Shaping a nanobody against a phage-associated protein

We start with a 124-residue nanobody seated against a largely helical surface of ECs1072 family phage-associated protein, from Enterobacterales.

Target sequence: MEVHKLRSLFTQHAKNIAMHRKWSSEGELIPTLKAWLRAEQLLRLDMLIMQYRDSHPSAWAPMRGTNALNQLVFSRTGWTLAQINQLSFDEKLLVLHQDLAEVNIQQEVLDLPETLMASLEYAKFEQEIYRIEWPPCSEKEWDPNLSEIAQGLRKPF

Starting nanobody: QVQLQESGGGLVQAGGSLRLSCATSTHLSNFNLMAWFRQAPGKEREFVAVLALKTGKTDYANSVKNRFTISRDNAKNTVYLQMNSLKPEDTAVYYCAAIRRDGKTLLELLKFNWGQGTQVTVSS

Computed backbone of the complex, before any changes:
């Protein structure tokens, strides 16, 4: 997939997370970076799902939404759908942690806006990164339609 | 590992000028950002200037705008901080910092690699 499409997908996840979590306060570096860091995790999930779709083409329907996520969890665990359905979204991401970490992303996709990088609080972020407390990632933060639009499997609104 | 070596610090009278240099062990094209920070005694390290190496864009802390200029010389693998109209409050250890382009995660792309620092002292 082209860098500009992955970049757009990354940016859209960051925007959605920031809106849902109210992390996009004006001039606040830490909430803004939290949204982008979580957006990277969701971008990695989308890339796994898109790779799965590309390597397993279907004549009847592409793997979509929560079904795609649950298929990845099944591929890793061999658990029944009933067992998988008992997991929270955050727990499913944990099951996939190694797979998410191993996704290769061209560094240009992850470039942040220069205005964010030039913030006076940026040096403080490096010192505080290990102290950031994260709420569990919610399925409400993940819009699975974005990867489907990026692959041309769904019309944008 | 990236090595950053600052030079050009020293004692200067108020109103004077200094140019700091930050020599790197590799081509500047291997970095996303080069920046200058400073730390005065008893204070937290503070941002001074940044150069985005892909675009050439620069930015500055308000306290140094129009007095300090960040620049580069790709042939020498060196980034500079030209400091004009120096004030006693500019007295600090100045650090060069860099973010590499080869990070695989966003956290790696946010990590600064630091030099050892060079002292700038501005007498009144």
């Amino acid at each position: 997939m082209e860098v500009h499409k992955l970049r757009s997908l990354f940016t859209q996840h960051a925007k959605n997370i920031a809106m849902h979590r109210k992390w996009s306060s004006e001039g606040e570096l830490i909430p803004t970076l939290k949204a982008w860091l979580r957006a990277e995790q969701l971008l990695r999930l989308d890339m796994l799902i898109m790779q799965y779709r590309d390597s397993h083409p279907s004549a009847w329907a592409p793997m979509r939404g929560t079904n795609a996520l649950n298929q990845l969890v099944f591929s890793r665990t061999g658990w029944t759908l009933a067992q998988i359905n008992q997991l929270s979204f955050d727990e499913k991401l944990l099951v996939l942690h190694q797979d998410l970490a191993e996704v290769n992303i061209q560094q240009e996709v992850l470039d942040l806006p220069e205005t964010l990088m030039a913030s006076l609080e940026y040096a403080k972020f490096e010192q505080e990164i290990y102290r950031i407390e994260w709420p569990p990632c919610s399925e409400k933060e993940w819009d699975p339609n974005l990867s489907e639009i990026a692959q041309g499997l769904r019309k944008p609104f | 590992q990236v090595q950053l070596q600052e030079s050009g610090g020293g004692l200067v009278q108020a109103g004077g000028s200094l140019r700091l240099s930050c020599a790197t062990s590799t081509h500047l094209s291997n970095f996303n950002l080069m920046a200058w920070f400073r730390q005065a005694p008893g204070k937290e390290r503070e941002f001074v200037a940044v150069l985005a190496l892909k675009t050439g864009k620069t930015d500055y802390a308000n306290s140094v705008k129009n007095r300090f200029t960040i620049s580069r010389d790709n042939a020498k693998n060196t980034v500079y901080l030209q400091m004009n109209s120096l004030k006693p409050e500019d007295t600090a250890v100045y650090y060069c910092a860099a973010i590499r382009r080869d990070g695989k995660t966003l956290l790696e792309l946010l990590k600064f690699n630091w030099g050892q620092g060079t002292q700038v002292t501005v007498s009144s």

Numbering is sequential along each chain, not by an antibody scheme. The binder's CDR3 lays Leu106, Leu107, Leu109 and Leu110 against a hydrophobic target patch that includes Trp36, Leu37, Met117 and Tyr122. Its CDR2 sits by the target's Glu114, and its framework Glu44 pairs with the target's Lys124. All structures and all changes in binding here are computed, not measured.

Our first mutant is Asn32Ser/Arg101Ile/Leu110Val. Asn32 hydrogen-bonds to target Gln107, Arg101 grazes it, and binder Leu110 rests on target Met117, Tyr122 and Phe125. Checked in silico, this looks like a large downgrade. No reliable pose emerges, so we cannot single out a cause.

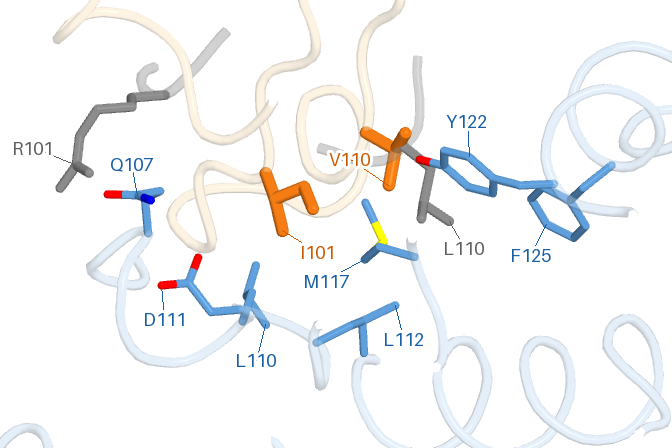
Leu110Val and Arg101Ile overlaid on the starting pose near target Gln107, Met117 and Tyr122, with old side chains gray, new ones orange and target residues blue. These views use one predicted model apiece and draw its polar contacts as dashes; the discussion ignores those that don't recur across predictions.

Arg101Lys/Leu110Ile revisits two of those positions. When you put it into the binder, predicted affinity holds, so the starting design remains the current lead. Ile110 keeps the target's Tyr122 and Phe125, and Lys101 still grazes its Gln107. Similar size and chemistry probably explain the tolerance.

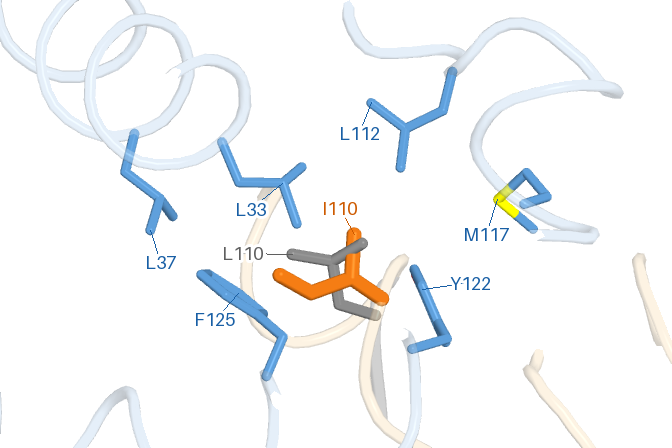
Leu110Ile beside target Leu112, Tyr122 and Phe125.

Ala52Arg/Ile99Leu changes an alanine against target Glu114 and an isoleucine brushing target Met117. With it, the binder likely ranks above the current lead, and we keep both substitutions. Arg52 forms a salt bridge with Glu114, while Leu99 reaches the target's Tyr122. Charge pairing, added burial or both could be responsible.

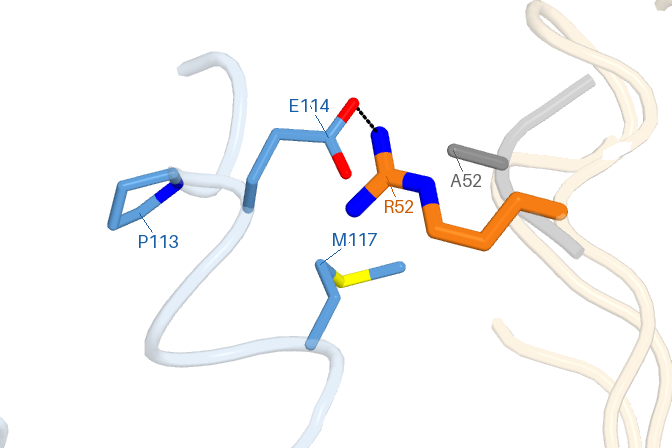
Ala52Arg beside target Glu114 and Met117.

In Lys104Arg/Phe112Met, the lysine's backbone bonds to target Arg44 and the phenylalanine leans on target Tyr122. Checked in silico, it looks like a wash, and we set it aside. The backbone bond survives, needing no particular side chain. Met112 makes only glancing contact, suggesting the ring was dispensable.

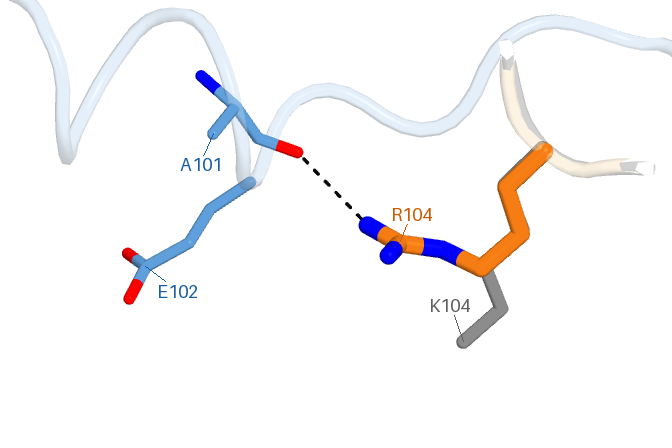
Lys104Arg near target Ala101 and Glu102.

Leu109Ile/Leu110Tyr alters leucines that touch, respectively, the target's Leu110 and its Leu33, Leu112 and Phe125. Put this into the binder and predicted affinity falls. Ile109 adds target Gln107, while Tyr110 trades target Leu33 for Met117. A bulky, polar-tipped ring may suit this greasy patch poorly, though it is not tested alone.

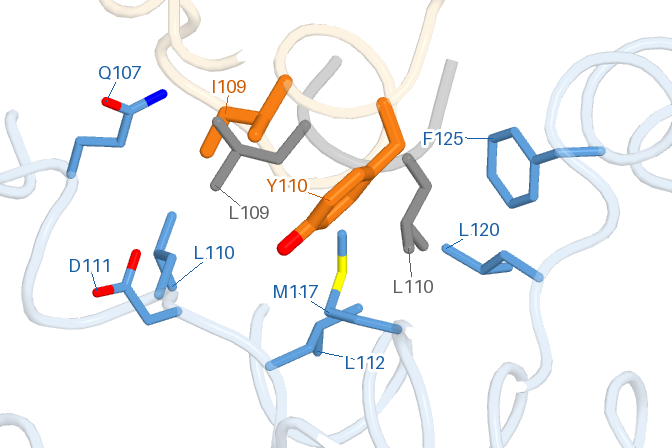
Leu110Tyr and Leu109Ile among target Gln107, Leu110, Met117 and Phe125.

Next is Leu99Trp/Arg101Val/Thr105Lys. Leu99 lies against target Tyr122, while the other two only skim the surface, near target Gln107 and Arg44. This mutant likely ranks far below the current lead, with no dependable pose. Tryptophan may crowd the interface, or losing Arg101 may matter.

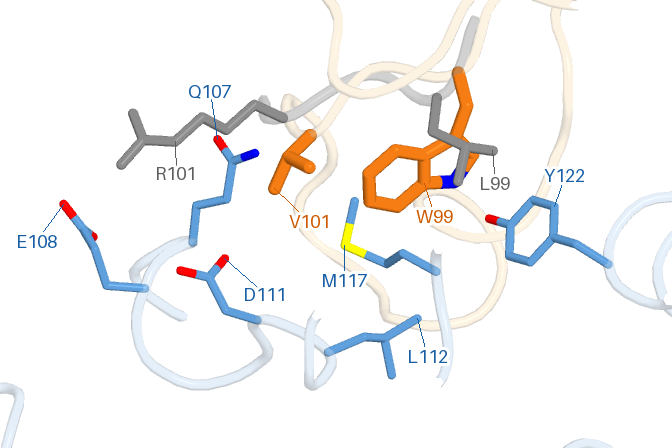
Arg101Val and Leu99Trp near target Gln107, Glu108 and Tyr122.

Asp102Leu/Phe112Lys replaces an aspartate grazing target Gln107 and the ring on target Tyr122. Checked in silico, it looks like an upgrade and becomes the current lead. Leu102 settles against Gln107, Lys112 hydrogen-bonds to the backbone of target Phe125, and Arg52 gains a salt bridge to target Glu121. Both substitutions make the binder more positive, which plausibly suits this acidic surface.

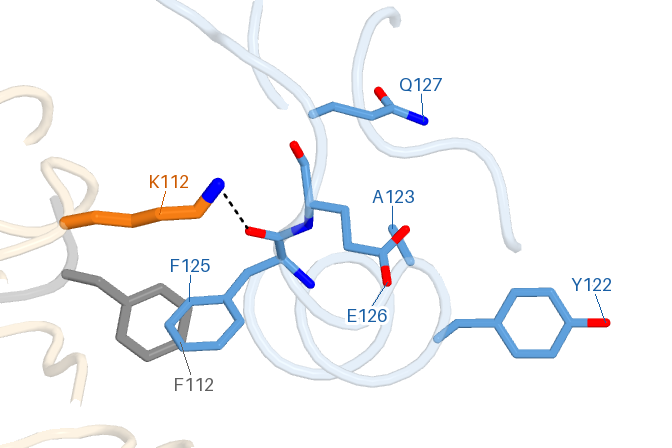
Phe112Lys beside target Tyr122, Phe125 and Glu126.

Now consider Leu102Ala/Leu110Tyr/Lys111Val. Leu102 covers target Gln107, binder Leu110 nestles among target leucines, and Lys111 has no lasting partner. When you put these in, predicted affinity falls sharply and no convincing pose remains. Tyrosine at 110 is again a suspect, as is shortening Leu102.

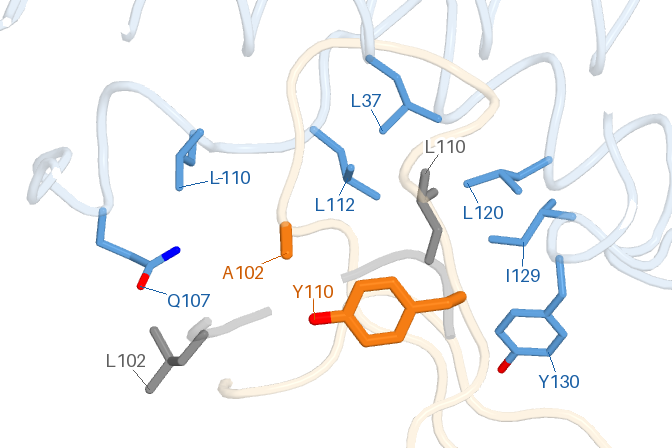
Leu110Tyr and Leu102Ala overlaid on the earlier pose, near target Leu37, Gln107 and Leu120.

Arg52Lys/Leu109Phe changes the arginine bridging target Glu114 and Glu121, and a leucine against target Leu112. With it, the binder likely ranks far below the current lead. The pose is too uncertain to read, but since lysine preserves the charge, crowding by phenylalanine is one reasonable guess.

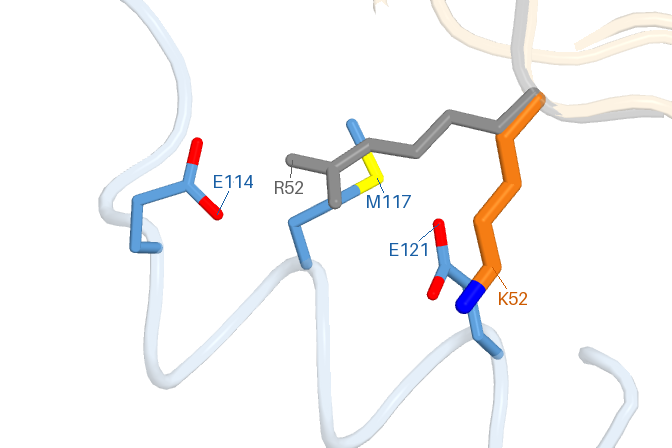
Arg52Lys overlaid on the earlier pose, near target Glu114, Met117 and Glu121.

In Thr105Arg/Leu106Ile, the threonine skims target Glu40 and Arg44, and the leucine sits on target Trp36 and Leu37. Checked in silico, this looks about even and is not kept. Ile106 retains those partners and adds target Phe10. Arg105 bonds to the backbone of target Ala101 but approaches the like-charged Arg44, so gains and costs may cancel.

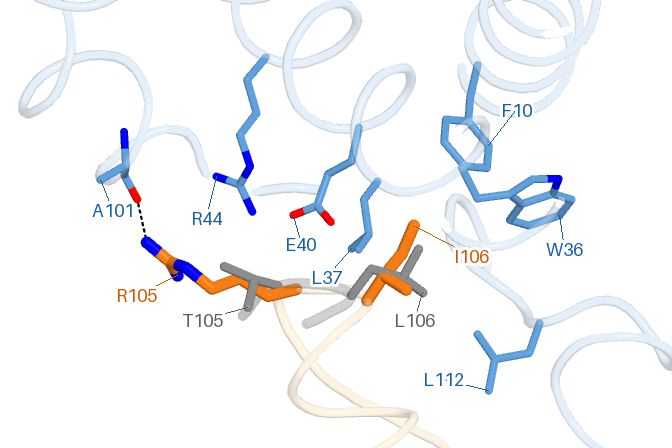
Leu106Ile and Thr105Arg near target Phe10, Trp36, Leu37 and Arg44.

Leu33Phe/Arg52Leu changes a CDR1 leucine touching target Met117 and Phe125, along with the bridging arginine. Put them in and predicted affinity drops. Both new side chains lie against target Glu121, and the salt bridges from position 52 disappear. Surrounding a carboxylate with large hydrophobic groups may be costly.

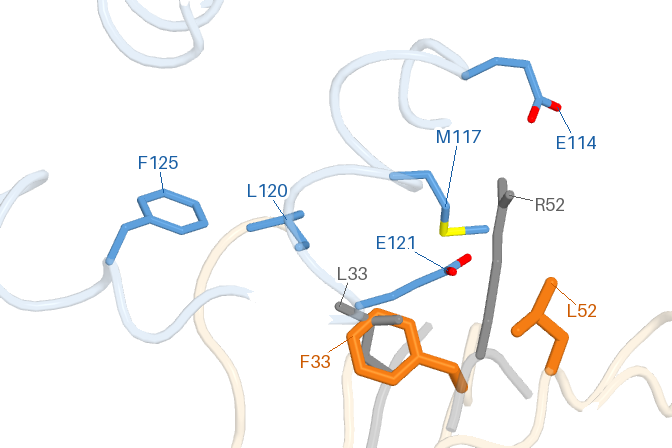
Leu33Phe and Arg52Leu near target Met117, Leu120 and Glu121.

Leu33Tyr/Leu107Ile pairs the same CDR1 position with a leucine against target Leu37 and Ile129. This mutant likely ranks far below the current lead. Ile107 keeps its partners. Tyr33 bonds to the backbone of target Leu120, but Arg52 loses target Glu114 and Met117. A ring at 33 may disturb the fit.

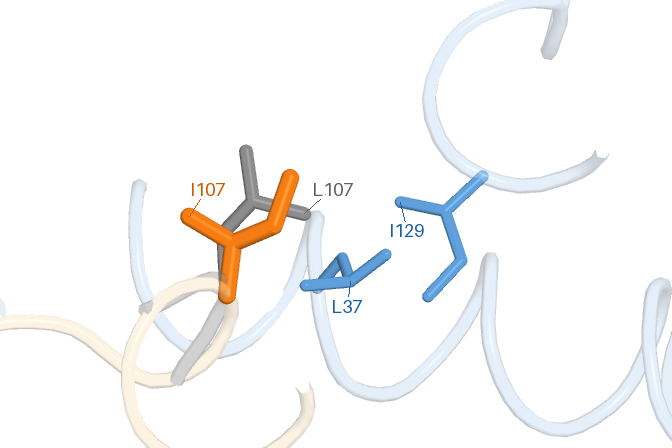
Leu107Ile beside target Leu37 and Ile129.

Phe31Leu/Leu110Ile/Lys111Arg changes the leucine among target Leu33, Leu112 and Leu120, plus two residues without steady contacts. In silico it looks like a wash, so the current lead stands. Ile110 reaches target Leu37 and Ile129, Arg111 hydrogen-bonds to target Tyr130, and Leu31 stays unengaged. The new contacts bring no evident gain.

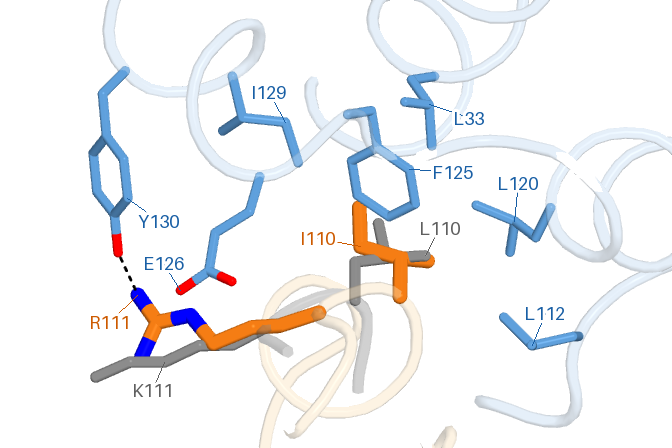
Leu110Ile and Lys111Arg near target Leu33, Leu120 and Tyr130.

In Thr55Ser/Lys111Arg/Lys112Asn, only Lys112 has a regular partner, the target's Phe125. When you make these substitutions, predicted affinity plunges and no trustworthy pose is found. Arg111 was just tolerated, so suspicion falls more on the shorter, neutral Asn112, though Ser55 cannot be excluded.

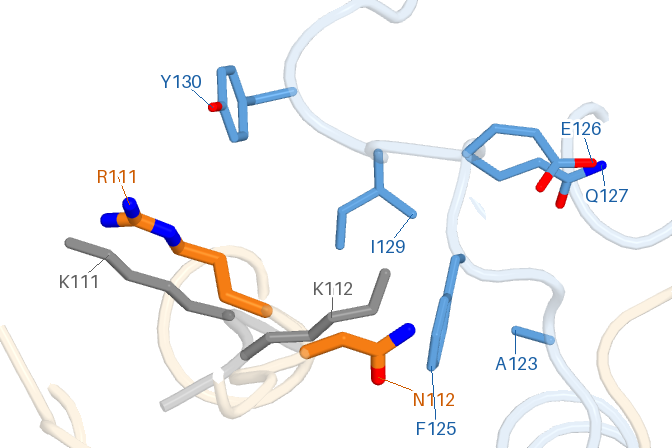
Lys112Asn and Lys111Arg near target Phe125, Glu126 and Tyr130.

Arg52Val/Lys111Leu replaces the arginine pairing with target Glu114 and Glu121, and the unengaged lysine. It likely ranks alongside the current lead, which we retain. Val52 touches target Met117 and Glu121, and Leu111 meets target Tyr130. Either the salt bridges are dispensable or the new packing compensates.

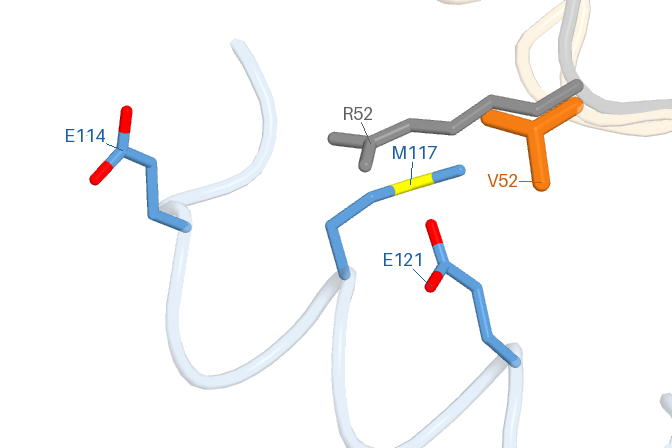
Arg52Val beside target Glu114, Met117 and Glu121.

Leu33Ser/Leu110Ile/Lys111Arg combines a pair we have seen with a change to the leucine on target Met117 and Phe125. Checked in silico, it looks like an upgrade and becomes the current lead. Ser33 sits against target Glu121, Ile110 among target leucines, and Arg111 on target Tyr130. The pair was neutral alongside Phe31Leu, so the small serine plausibly helps, perhaps by making room for Glu121.

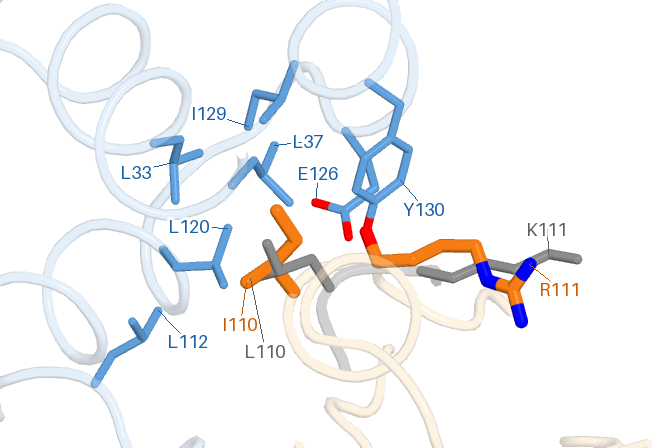
Leu110Ile and Lys111Arg near target Leu37, Leu120 and Tyr130.

Asn32His/Leu99Met changes an asparagine brushing target Met117 and a leucine against target Leu120 and Glu121. With these in the binder, predicted affinity falls. His32 hydrogen-bonds to Glu121 and Met99 keeps the leucine's partners, but Arg52 and Lys112 lose hydrogen bonds to target Tyr122 and Glu121. That rearrangement may outweigh the new bond.

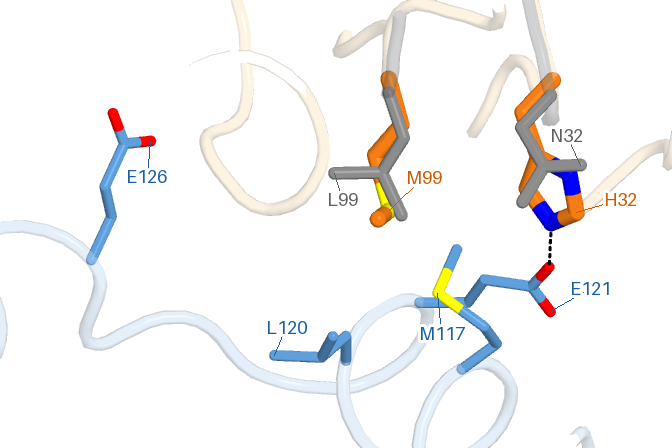
Leu99Met and Asn32His near target Met117, Leu120 and Glu121.

The best design overall therefore carries Leu33Ser/Ala52Arg/Ile99Leu/Asp102Leu/Leu110Ile/Lys111Arg/Phe112Lys. It is predicted to bind far better than the start, with a confidently modelled interface.

Final nanobody: QVQLQESGGGLVQAGGSLRLSCATSTHLSNFNSMAWFRQAPGKEREFVAVLRLKTGKTDYANSVKNRFTISRDNAKNTVYLQMNSLKPEDTAVYYCAALRRLGKTLLELIRKNWGQGTQVTVSS

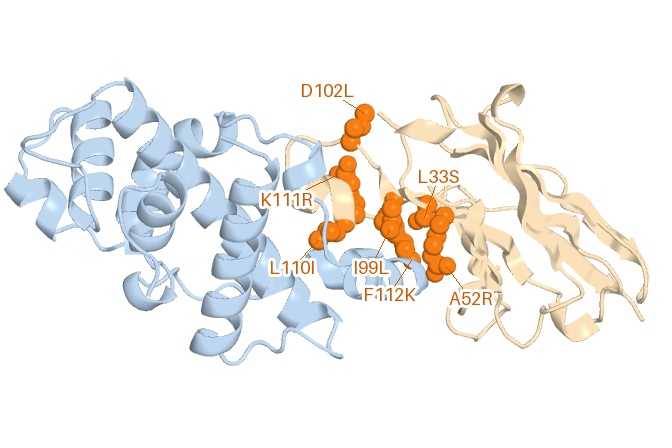
The final complex, with the target pale blue, the binder pale orange and side chains that differ from the start as orange spheres.

So what does this target want? The predictions favor an aliphatic CDR3 core, with leucine or isoleucine at binder positions 106 and 110 covering the target's Trp36, Leu37 and Leu120, and leucines at 107 and 109 alongside. The binder's backbone at 103, 104 and 106 anchors this loop to target Gln107, Arg44 and Glu40, with Leu102 resting on Gln107.

Around the target's Glu121, they favor a small residue at binder position 33, leucine at 99, lysine at 112 and arginine at 52, although valine there is tolerated alongside Leu111. Binder Arg111 covers target Tyr130, while Phe37, Phe47 and Asp59 of the binder gather around target Tyr122.

They disfavor mutants with aromatic rings at binder positions 33, 99, 109 or 110, a nonpolar residue at 101, or asparagine at 112. Because substitutions always came in groups, these are tendencies in the predictions, not proven effects of single residues.